A binder at this site on mycolyltransferase has to cover a short, partly nonpolar helix while accommodating the acidic side chains and exposed backbone around it. Burying nonpolar surface is generally favorable, but polar groups stripped of water need new partners. Variants of a nanobody were compared on this surface, each against the best design so far, called the baseline. All structures and binding effects described here were computed, and none was measured.

Target sequence: MAFEVTGAIGDHYNEAGGASSPLGEPTSAEQDAPNGGKFQEFTGGVIYFKLPTGAKTVYGAIRLAWEAEGGAGGRLGYPTTDEQDIDGGKISQFENGSISYSIADDAVTVNA

Starting nanobody, the first baseline: EVQLVESGGGVVQPGGSLRLSCAASGFPFSIHLMYWYRQAAGIERELIAAIDSQGIKAYVDSVKGRFTISRDNSENTMYLQMNSLRAEDTGLYYCATTEYTPPGGNEFYWGQGTLVTVSS

Co-folded model of the target and the binder:
Amino acid sequence: MAFEVTGAIGDHYNEAGGASSPLGEPTSAEQDAPNGGKFQEFTGGVIYFKLPTGAKTVYGAIRLAWEAEGGAGGRLGYPTTDEQDIDGGKISQFENGSISYSIADDAVTVNA
Amino acid sequence: EVQLVESGGGVVQPGGSLRLSCAASGFPFSIHLMYWYRQAAGIERELIAAIDSQGIKAYVDSVKGRFTISRDNSENTMYLQMNSLRAEDTGLYYCATTEYTPPGGNEFYWGQGTLVTVSS
Repeated sequence: MAFEVTGAIGDHYNEAGGASSPLGEPTSAEQDAPNGGKFQEFTGGVIYFKLPTGAKTVYGAIRLAWEAEGGAGGRLGYPTTDEQDIDGGKISQFENGSISYSIADDAVTVNA
Repeated sequence: EVQLVESGGGVVQPGGSLRLSCAASGFPFSIHLMYWYRQAAGIERELIAAIDSQGIKAYVDSVKGRFTISRDNSENTMYLQMNSLRAEDTGLYYCATTEYTPPGGNEFYWGQGTLVTVSS
């Protein structure tokens, strides 16, 4: 079944390179998310959208930790940035904290 | 109906190894995030490792370098290879997955657990 990627999530997805990006192909339709947002799942990650921050992508080890915290409805809330490079790893910011991944330690850290 | 069945637990000496398995059914395993949790006596369940549909892995500090999570999507099975086991690793090990269920958000589904005892 083919899924469309439209609206603000579609804009973000296409800007990142669409199916050629690390996200790959959509695996779901756009769905309602807690607290008035939307999300859509992809083979390589997920895009969440809520105003005023807009659509943001969550991937990989950081996504795994975020979903274990309850995702958008959990204590960290919605992503407020895409994943960003930092010295020695990656970080994503959320409404109520951040999650980082350390390449050297091969481990995630939740800072709430 | 989501079903998760853990196996492979047992008694092992410190420094030893065990391999846990989680047989999954009742959901599209190949696209789901999968988790290992453990629960020691008197403590809440704690996340120890996770793996996404593409094989990207995450670990907590206490198991890094000692435990390896993996999955075989063709057999709907997730694994946890545990090496260099310590007394503090003793506990009941659960596999889990999440499903978004409106309006409540992410729901966790759990197996029954498999017991790992590390004793000298």

Residues are numbered sequentially along each chain, without an antibody numbering scheme.

## Candidate 1

I51V and S53Y altered the binder's CDR2 loop, where Ile51 grazed target Leu64 and Ser53 hydrogen-bonded to the backbone of target Thr43. Given these substitutions, the binder was predicted to bind far worse. No reliable pose emerged, but tyrosine may have been too large for the serine's place.

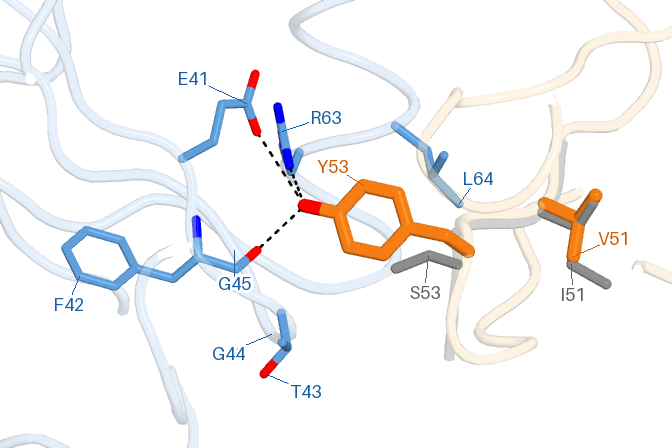
S53Y and I51V near target Thr43 and Leu64, with old side chains gray, new ones orange and target residues blue. Throughout, dashed lines are the polar contacts of just the one model drawn; the discussion ignores those that don't recur across predictions.

## Candidate 2

L33R, I51Y, K57T and N106S were combined. Binder Leu33 had rested on target Arg63, Leu64 and Glu67, and binder Asn106 had hydrogen-bonded to that glutamate; the other two positions made only glancing contact. Introducing the set gave looser predicted binding. The complex could not be placed confidently, though arginine may have brought charge into a largely nonpolar contact.

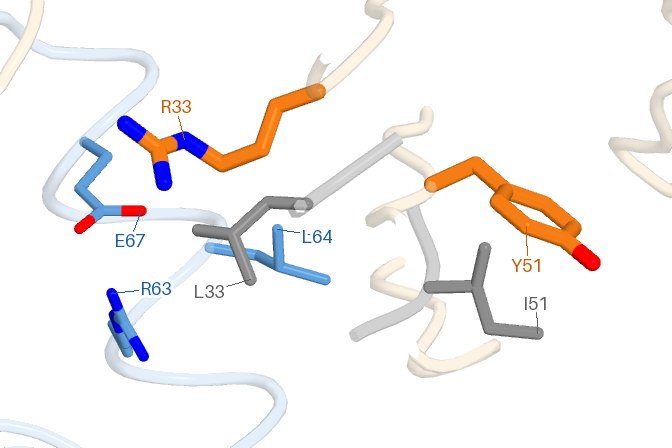
L33R and I51Y beside target Arg63, Leu64 and Glu67.

## Candidate 3

S53W and N106H replaced the binder's hydrogen-bond partners for target Thr43 and Glu67, respectively. Here the pair sharply lowered predicted binding. The pose was uncertain, but a second large residue at binder position 53 again suggested crowding.

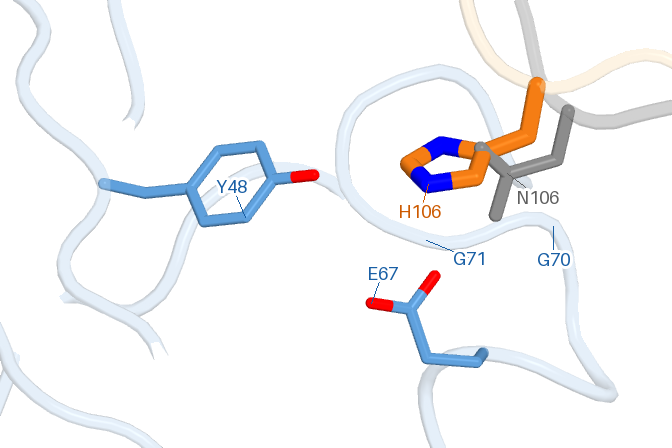
N106H near target Tyr48, Glu67 and Gly70.

## Candidate 4

A50F and F108Y enlarged binder Ala50, which lay against target Leu64, and binder Phe108, which covered target Ala68. Against the baseline, computed binding was judged far worse. No dependable structure resulted; there may have been little room for an added ring or hydroxyl against the helix.

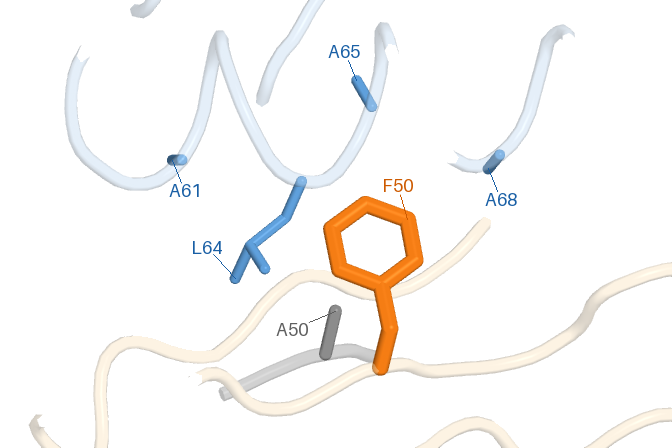
A50F facing target Ala61, Leu64, Ala65 and Ala68.

## Candidate 5

This candidate carried D52R, S53M, I56D and G105Q. The original residues had, in order, touched target Leu64, hydrogen-bonded to Thr43, rested on Gly60 and brushed Pro34. With these changes in place, the target was predicted to be engaged far less well. The geometry was unresolved, leaving added bulk and rearranged charge in CDR2 as possible causes.

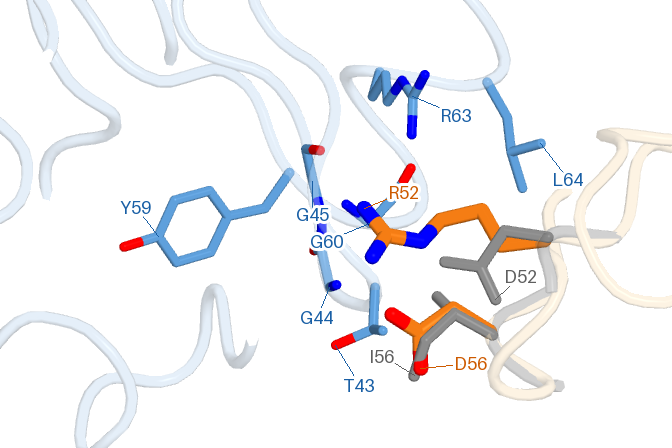
D52R and I56D, laid onto the baseline pose, near target Thr43, Gly60 and Leu64.

## Candidate 6

Y35L and D52T changed two binder residues touching target Leu64. The tyrosine also hydrogen-bonded to that residue's backbone and contacted target Ala68. Predicted affinity worsened greatly. No trustworthy pose was found, and the earlier contacts did not reveal which substitution mattered.

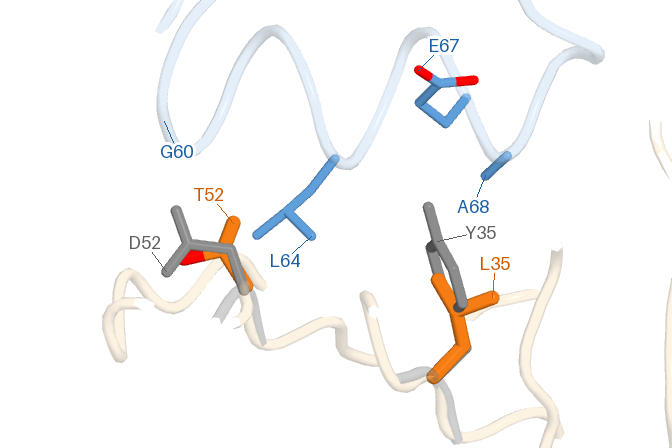
D52T and Y35L, laid onto the baseline pose, near target Leu64 and Ala68.

## Candidate 7

Y100H and N106I altered CDR3 of the starting design, still the baseline. Binder Tyr100 had contacted target Asp32, Pro34 and Phe39, bonding to the aspartate's backbone, while binder Asn106 bonded to target Glu67. Given this pair, the binder was expected to bind far better, and it became the baseline.

The histidine stayed on target Phe39 and hydrogen-bonded to Glu41 and Tyr48, while the isoleucine lay against target Glu67 and Gly70. Binder Tyr59 gained a backbone hydrogen bond with target Asp106, and binder Pro102 reached target Gln31. A compact polar ring and added nonpolar packing may both have helped.

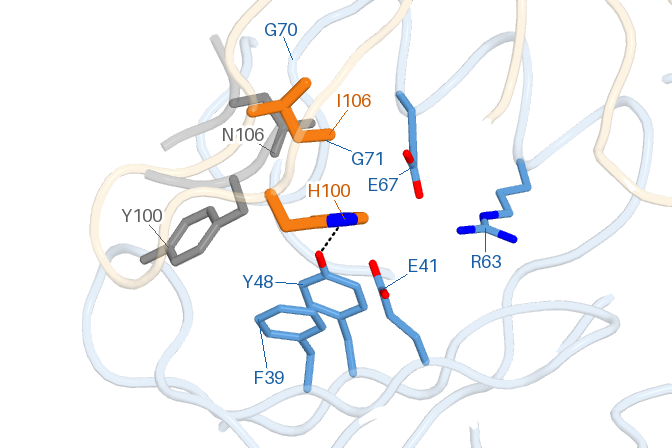
Y100H and N106I among target Phe39, Glu41, Tyr48, Glu67 and Gly70.

## Candidate 8

H100Y and F108I replaced the binder histidine beside target Phe39, Glu41 and Tyr48, and the phenylalanine over target Ala68. Introducing them gave much looser modelled binding. No pose was secure, but the loss of the histidine's hydrogen bonds or the phenylalanine's broad face could have contributed.

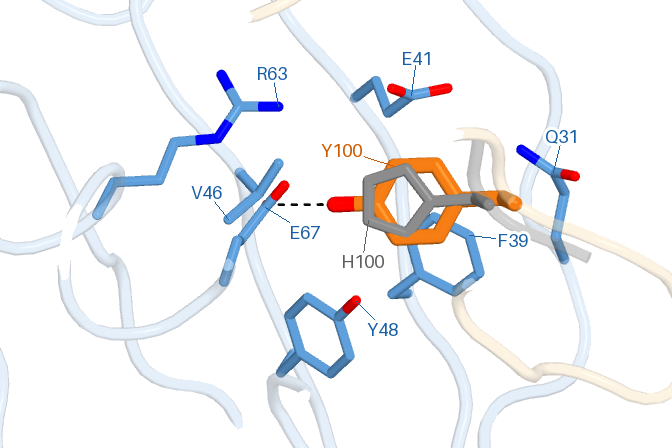
H100Y near target Phe39, Glu41 and Tyr48.

## Candidate 9

L33I, I56V, G105Y and I106T came together. On the target, the outgoing leucine had touched Arg63, Leu64 and Glu67, and the glycine had skimmed Pro34. Binder Ile56 had met target Gly60 and Ala61, and binder Ile106 target Glu67 and Gly70. Here predicted binding held about steady, and the baseline was retained.

The isoleucine, valine and threonine kept only target Leu64, Gly60 and Gly70, respectively, and binder Tyr35 and Ser53 lost their hydrogen bonds. Possibly in compensation, the new tyrosine covered target Pro34 and Gly73, and binder Tyr37 bonded to the backbone of target Ala68.

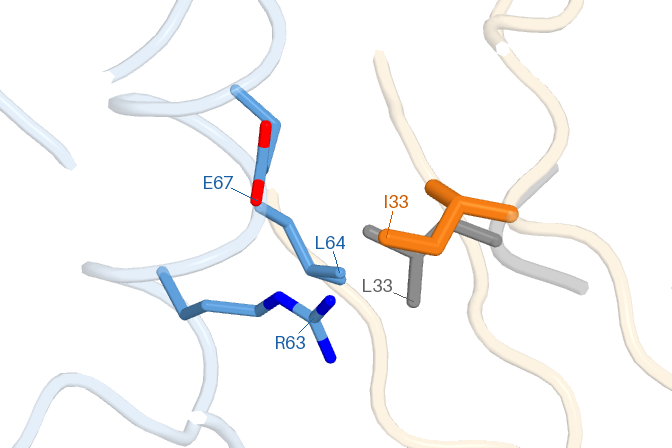
L33I beside target Arg63, Leu64 and Glu67.

## Candidate 10

Y35R, I51R, Y59W and P103L were combined. Binder Tyr35 had contacted target Leu64 and Ala68, and binder Tyr59 had paired its backbone with target Asp106 and Val108; the other two positions scarcely reached the target. Computed binding was judged far worse than the baseline's. The pose was indeterminate, though two arginines near a nonpolar patch could be costly to bury.

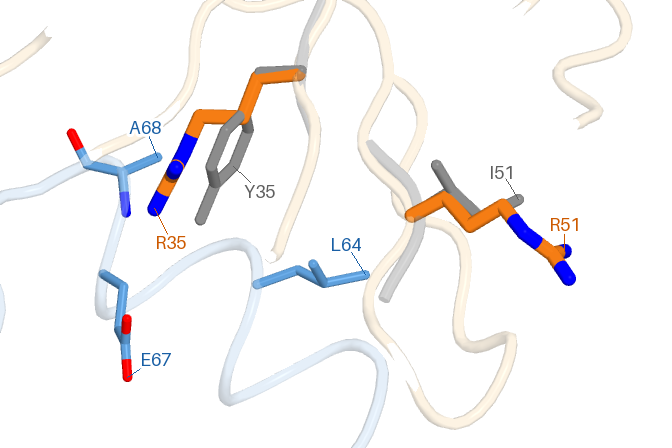
Y35R and I51R, laid onto the baseline pose, near target Leu64, Glu67 and Ala68.

## Candidate 11

P102R and I106L replaced the binder proline on target Gln31 and Phe39, and the isoleucine on target Glu67 and Gly70. With both in place, predicted engagement was weaker. Leucine preserved the isoleucine's contacts, but arginine found no stable partner, and binder His100 lost its bond to target Glu41. Removing the proline without replacing its packing may have loosened CDR3.

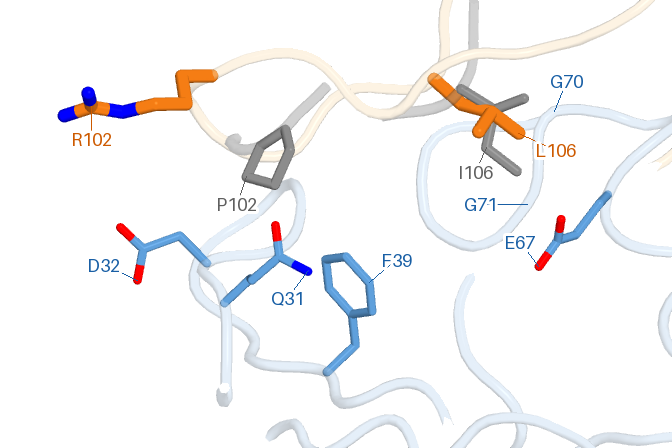
I106L and P102R with target Gln31, Phe39, Glu67 and Gly70.

## Candidate 12

Y35R and Y59W were tried as a pair, replacing the binder tyrosines at the target's Leu64 helix and Asp106 strand. Predicted affinity fell steeply. No convincing pose appeared, so these two substitutions sufficed to disrupt the model, perhaps through buried charge or excess bulk.

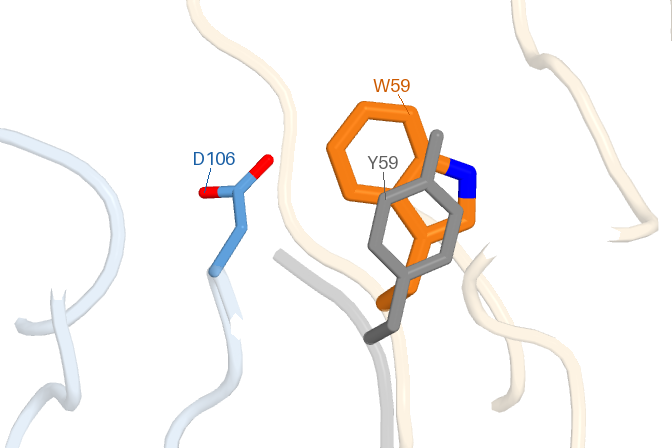
Y59W beside target Asp106.

## Candidate 13

I106S and F108M changed the binder residues covering target Glu67, Gly70 and Ala68. Given these substitutions, the binder was predicted to bind far worse. Neither new side chain held a lasting contact, suggesting that small, polar serine and flexible methionine could not reproduce the packing at the helix end.

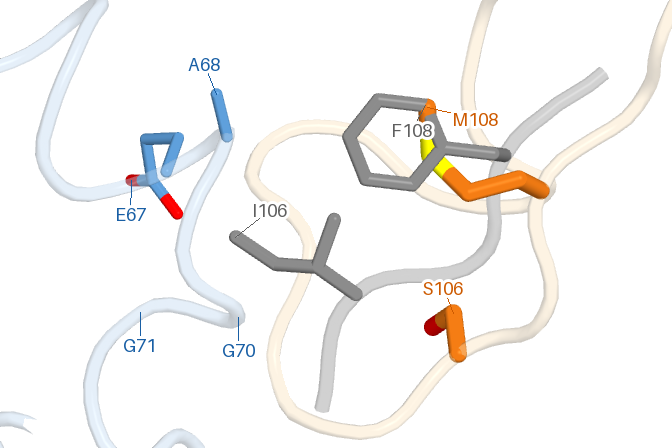
I106S and F108M near target Glu67, Ala68 and Gly70.

## Candidate 14

Y35E and Y59N replaced the binder tyrosines at target Leu64 and Ala68 and at target Asp106 and Val108. Introducing them gave much looser computed binding. The pose shifted, with glutamate retaining only target Ala68 and asparagine only the backbone bond to target Val108. Binder Leu33 and Ala50 both left target Leu64, so poorer burial of that leucine was a plausible cause.

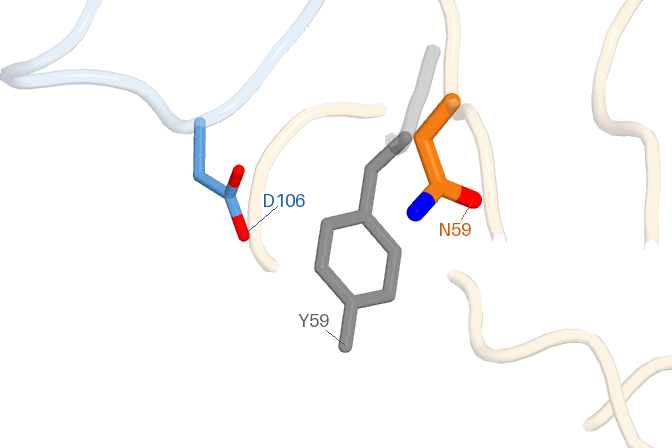
Y59N beside target Asp106.

## Candidate 15

Q54L and A58L changed binder Gln54, which skimmed target Thr43 and Gly44, and binder Ala58, which touched target Ala61 and Val108. Here the pair raised predicted binding and was carried forward.

Binder Leu54 settled on target Gly44, and binder Leu58 reached target Leu64, Ala65 and Val108. Binder Tyr59 lost its backbone pairing, while binder Lys64 gained bonds to the backbone of target Asp105 and Asp106. Greater nonpolar burial may have tipped the balance.

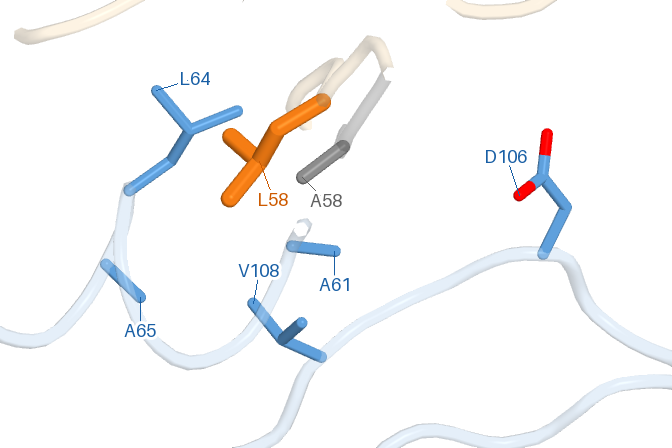
A58L among target Ala61, Leu64, Ala65 and Val108.

## Candidate 16

Y35I and G104E replaced the binder tyrosine that bonded to target Leu64 and covered Ala68, and a glycine grazing target Ala33 and Pro34. Against the new baseline, computed binding was judged far worse. Without a reliable pose, the contacts offered no explanation.

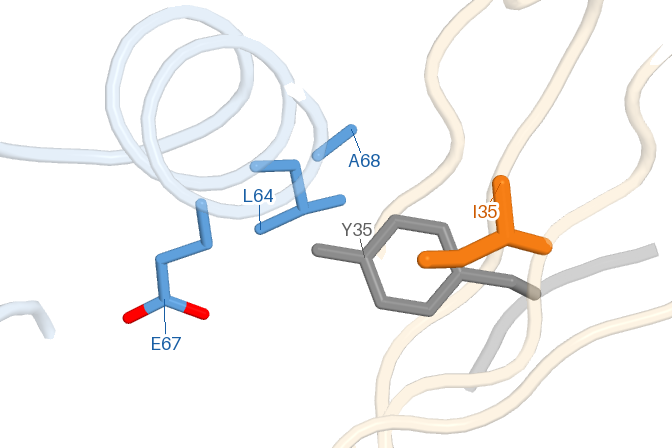
Y35I facing target Leu64, Glu67 and Ala68.

## Candidate 17

Y35I and G104E were combined with L58A and P102M. Besides the tyrosine and glycine just described, this removed binder Leu58 from target Leu64, Ala65 and Val108, and binder Pro102 from target Gln31 and Asp32. With all four in place, the target was predicted to be engaged better, and this became the baseline.

On the target, the isoleucine touched Ala68, the alanine met Ala61 and Leu64, and the methionine lay along Asp32, Ala33 and Pro34; the glutamate made little contact. In the binder framework, Tyr37 bonded to the backbone of target Ala68, and Leu47 covered target Ala65 and Ala68. The contrast with candidate 16 implicated L58A, P102M or both. Smaller residues at binder positions 35 and 58 together may have let the helix settle against the framework.

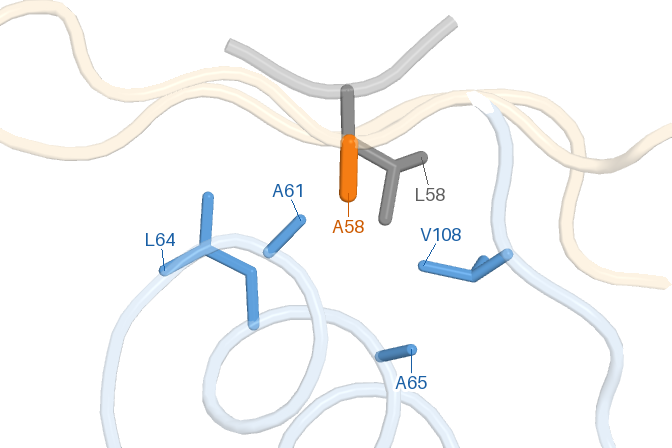
L58A among target Ala61, Leu64, Ala65 and Val108.

## Candidate 18

L54I and A58F changed the binder leucine now on target Thr43 and the alanine on target Ala61 and Leu64. Predicted affinity worsened greatly. No pose could be trusted, but a rigid ring may have overfilled a space that had accepted alanine and, in another setting, leucine.

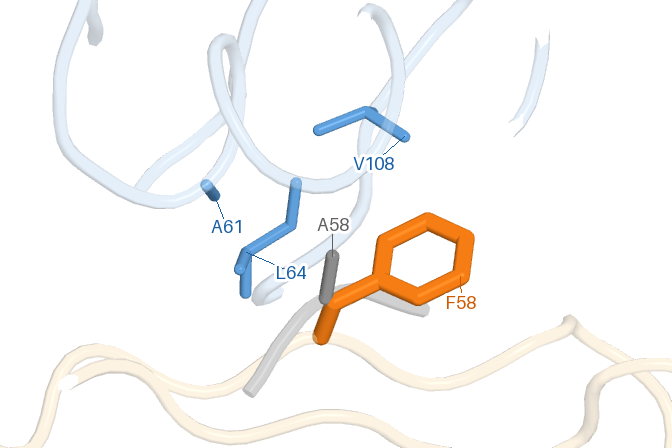
A58F near target Ala61, Leu64 and Val108.

## Candidate 19

I51T, D52Y, M102V and F108R were combined. Binder Ile51 had grazed target Leu64, against which binder Asp52 rested. The methionine had spanned target Asp32 to Pro34, and the phenylalanine covered target Ala68 and Gly70. Given this set, the binder was expected to bind far worse. Its placement was uncertain; crowding or buried charge along the helix may have been responsible.

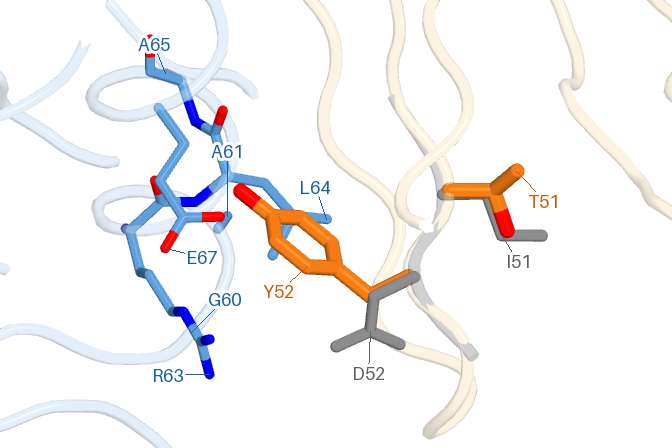
D52Y and I51T, laid onto the baseline pose, near target Gly60, Arg63 and Leu64.

## Preferences of the site

Candidate 17 was the best design overall, with predicted binding far better than the start's. It carried Y35I, Q54L, Y100H, P102M, G104E and N106I, and its interface was modelled with confidence.

Final sequence: EVQLVESGGGVVQPGGSLRLSCAASGFPFSIHLMIWYRQAAGIERELIAAIDSLGIKAYVDSVKGRFTISRDNSENTMYLQMNSLRAEDTGLYYCATTEHTMPEGIEFYWGQGTLVTVSS

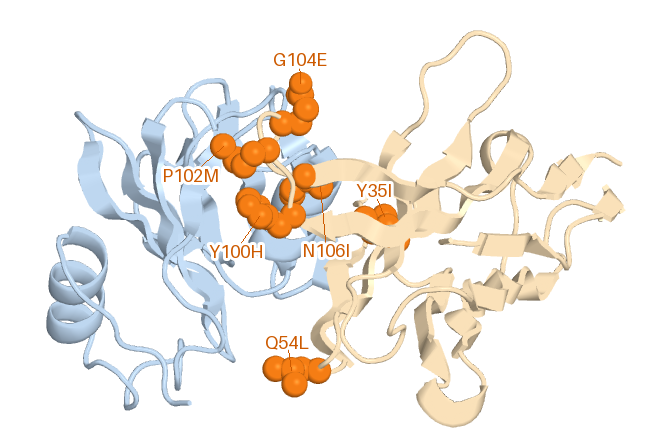
The final complex, with the target pale blue, the binder pale orange and side chains that differ from the start as orange spheres.

Because substitutions always came in groups, preferences at single positions remained inferences. The predictions favored close, mostly nonpolar coverage of the target helix. Binder Leu33, Ala50, Asp52, Ile56 and Ala58 surrounded target Leu64, while binder Ile35, Leu47 and aromatic Phe108 covered target Ala68, whose backbone bonded to binder Tyr37. Binder Ile106 extended this packing to target Glu67 and Gly70.

Around the helix, the predictions favored a compact polar ring at binder position 100 against target Phe39, and nonpolar side chains at binder positions 102 and 54 near target Pro34 and Thr43. Binder Tyr59 and Asp61 paired their backbones with target Val108, and binder Lys64 formed a salt bridge with target Asp105.

They disfavored designs with bulky residues at binder positions 50, 52 or 53, a ring at 58, charge at 33 or 35, or any tested replacement of Phe108. Isoleucine at binder position 35 was favored only alongside Ala58 and Met102, so these positions are best chosen together.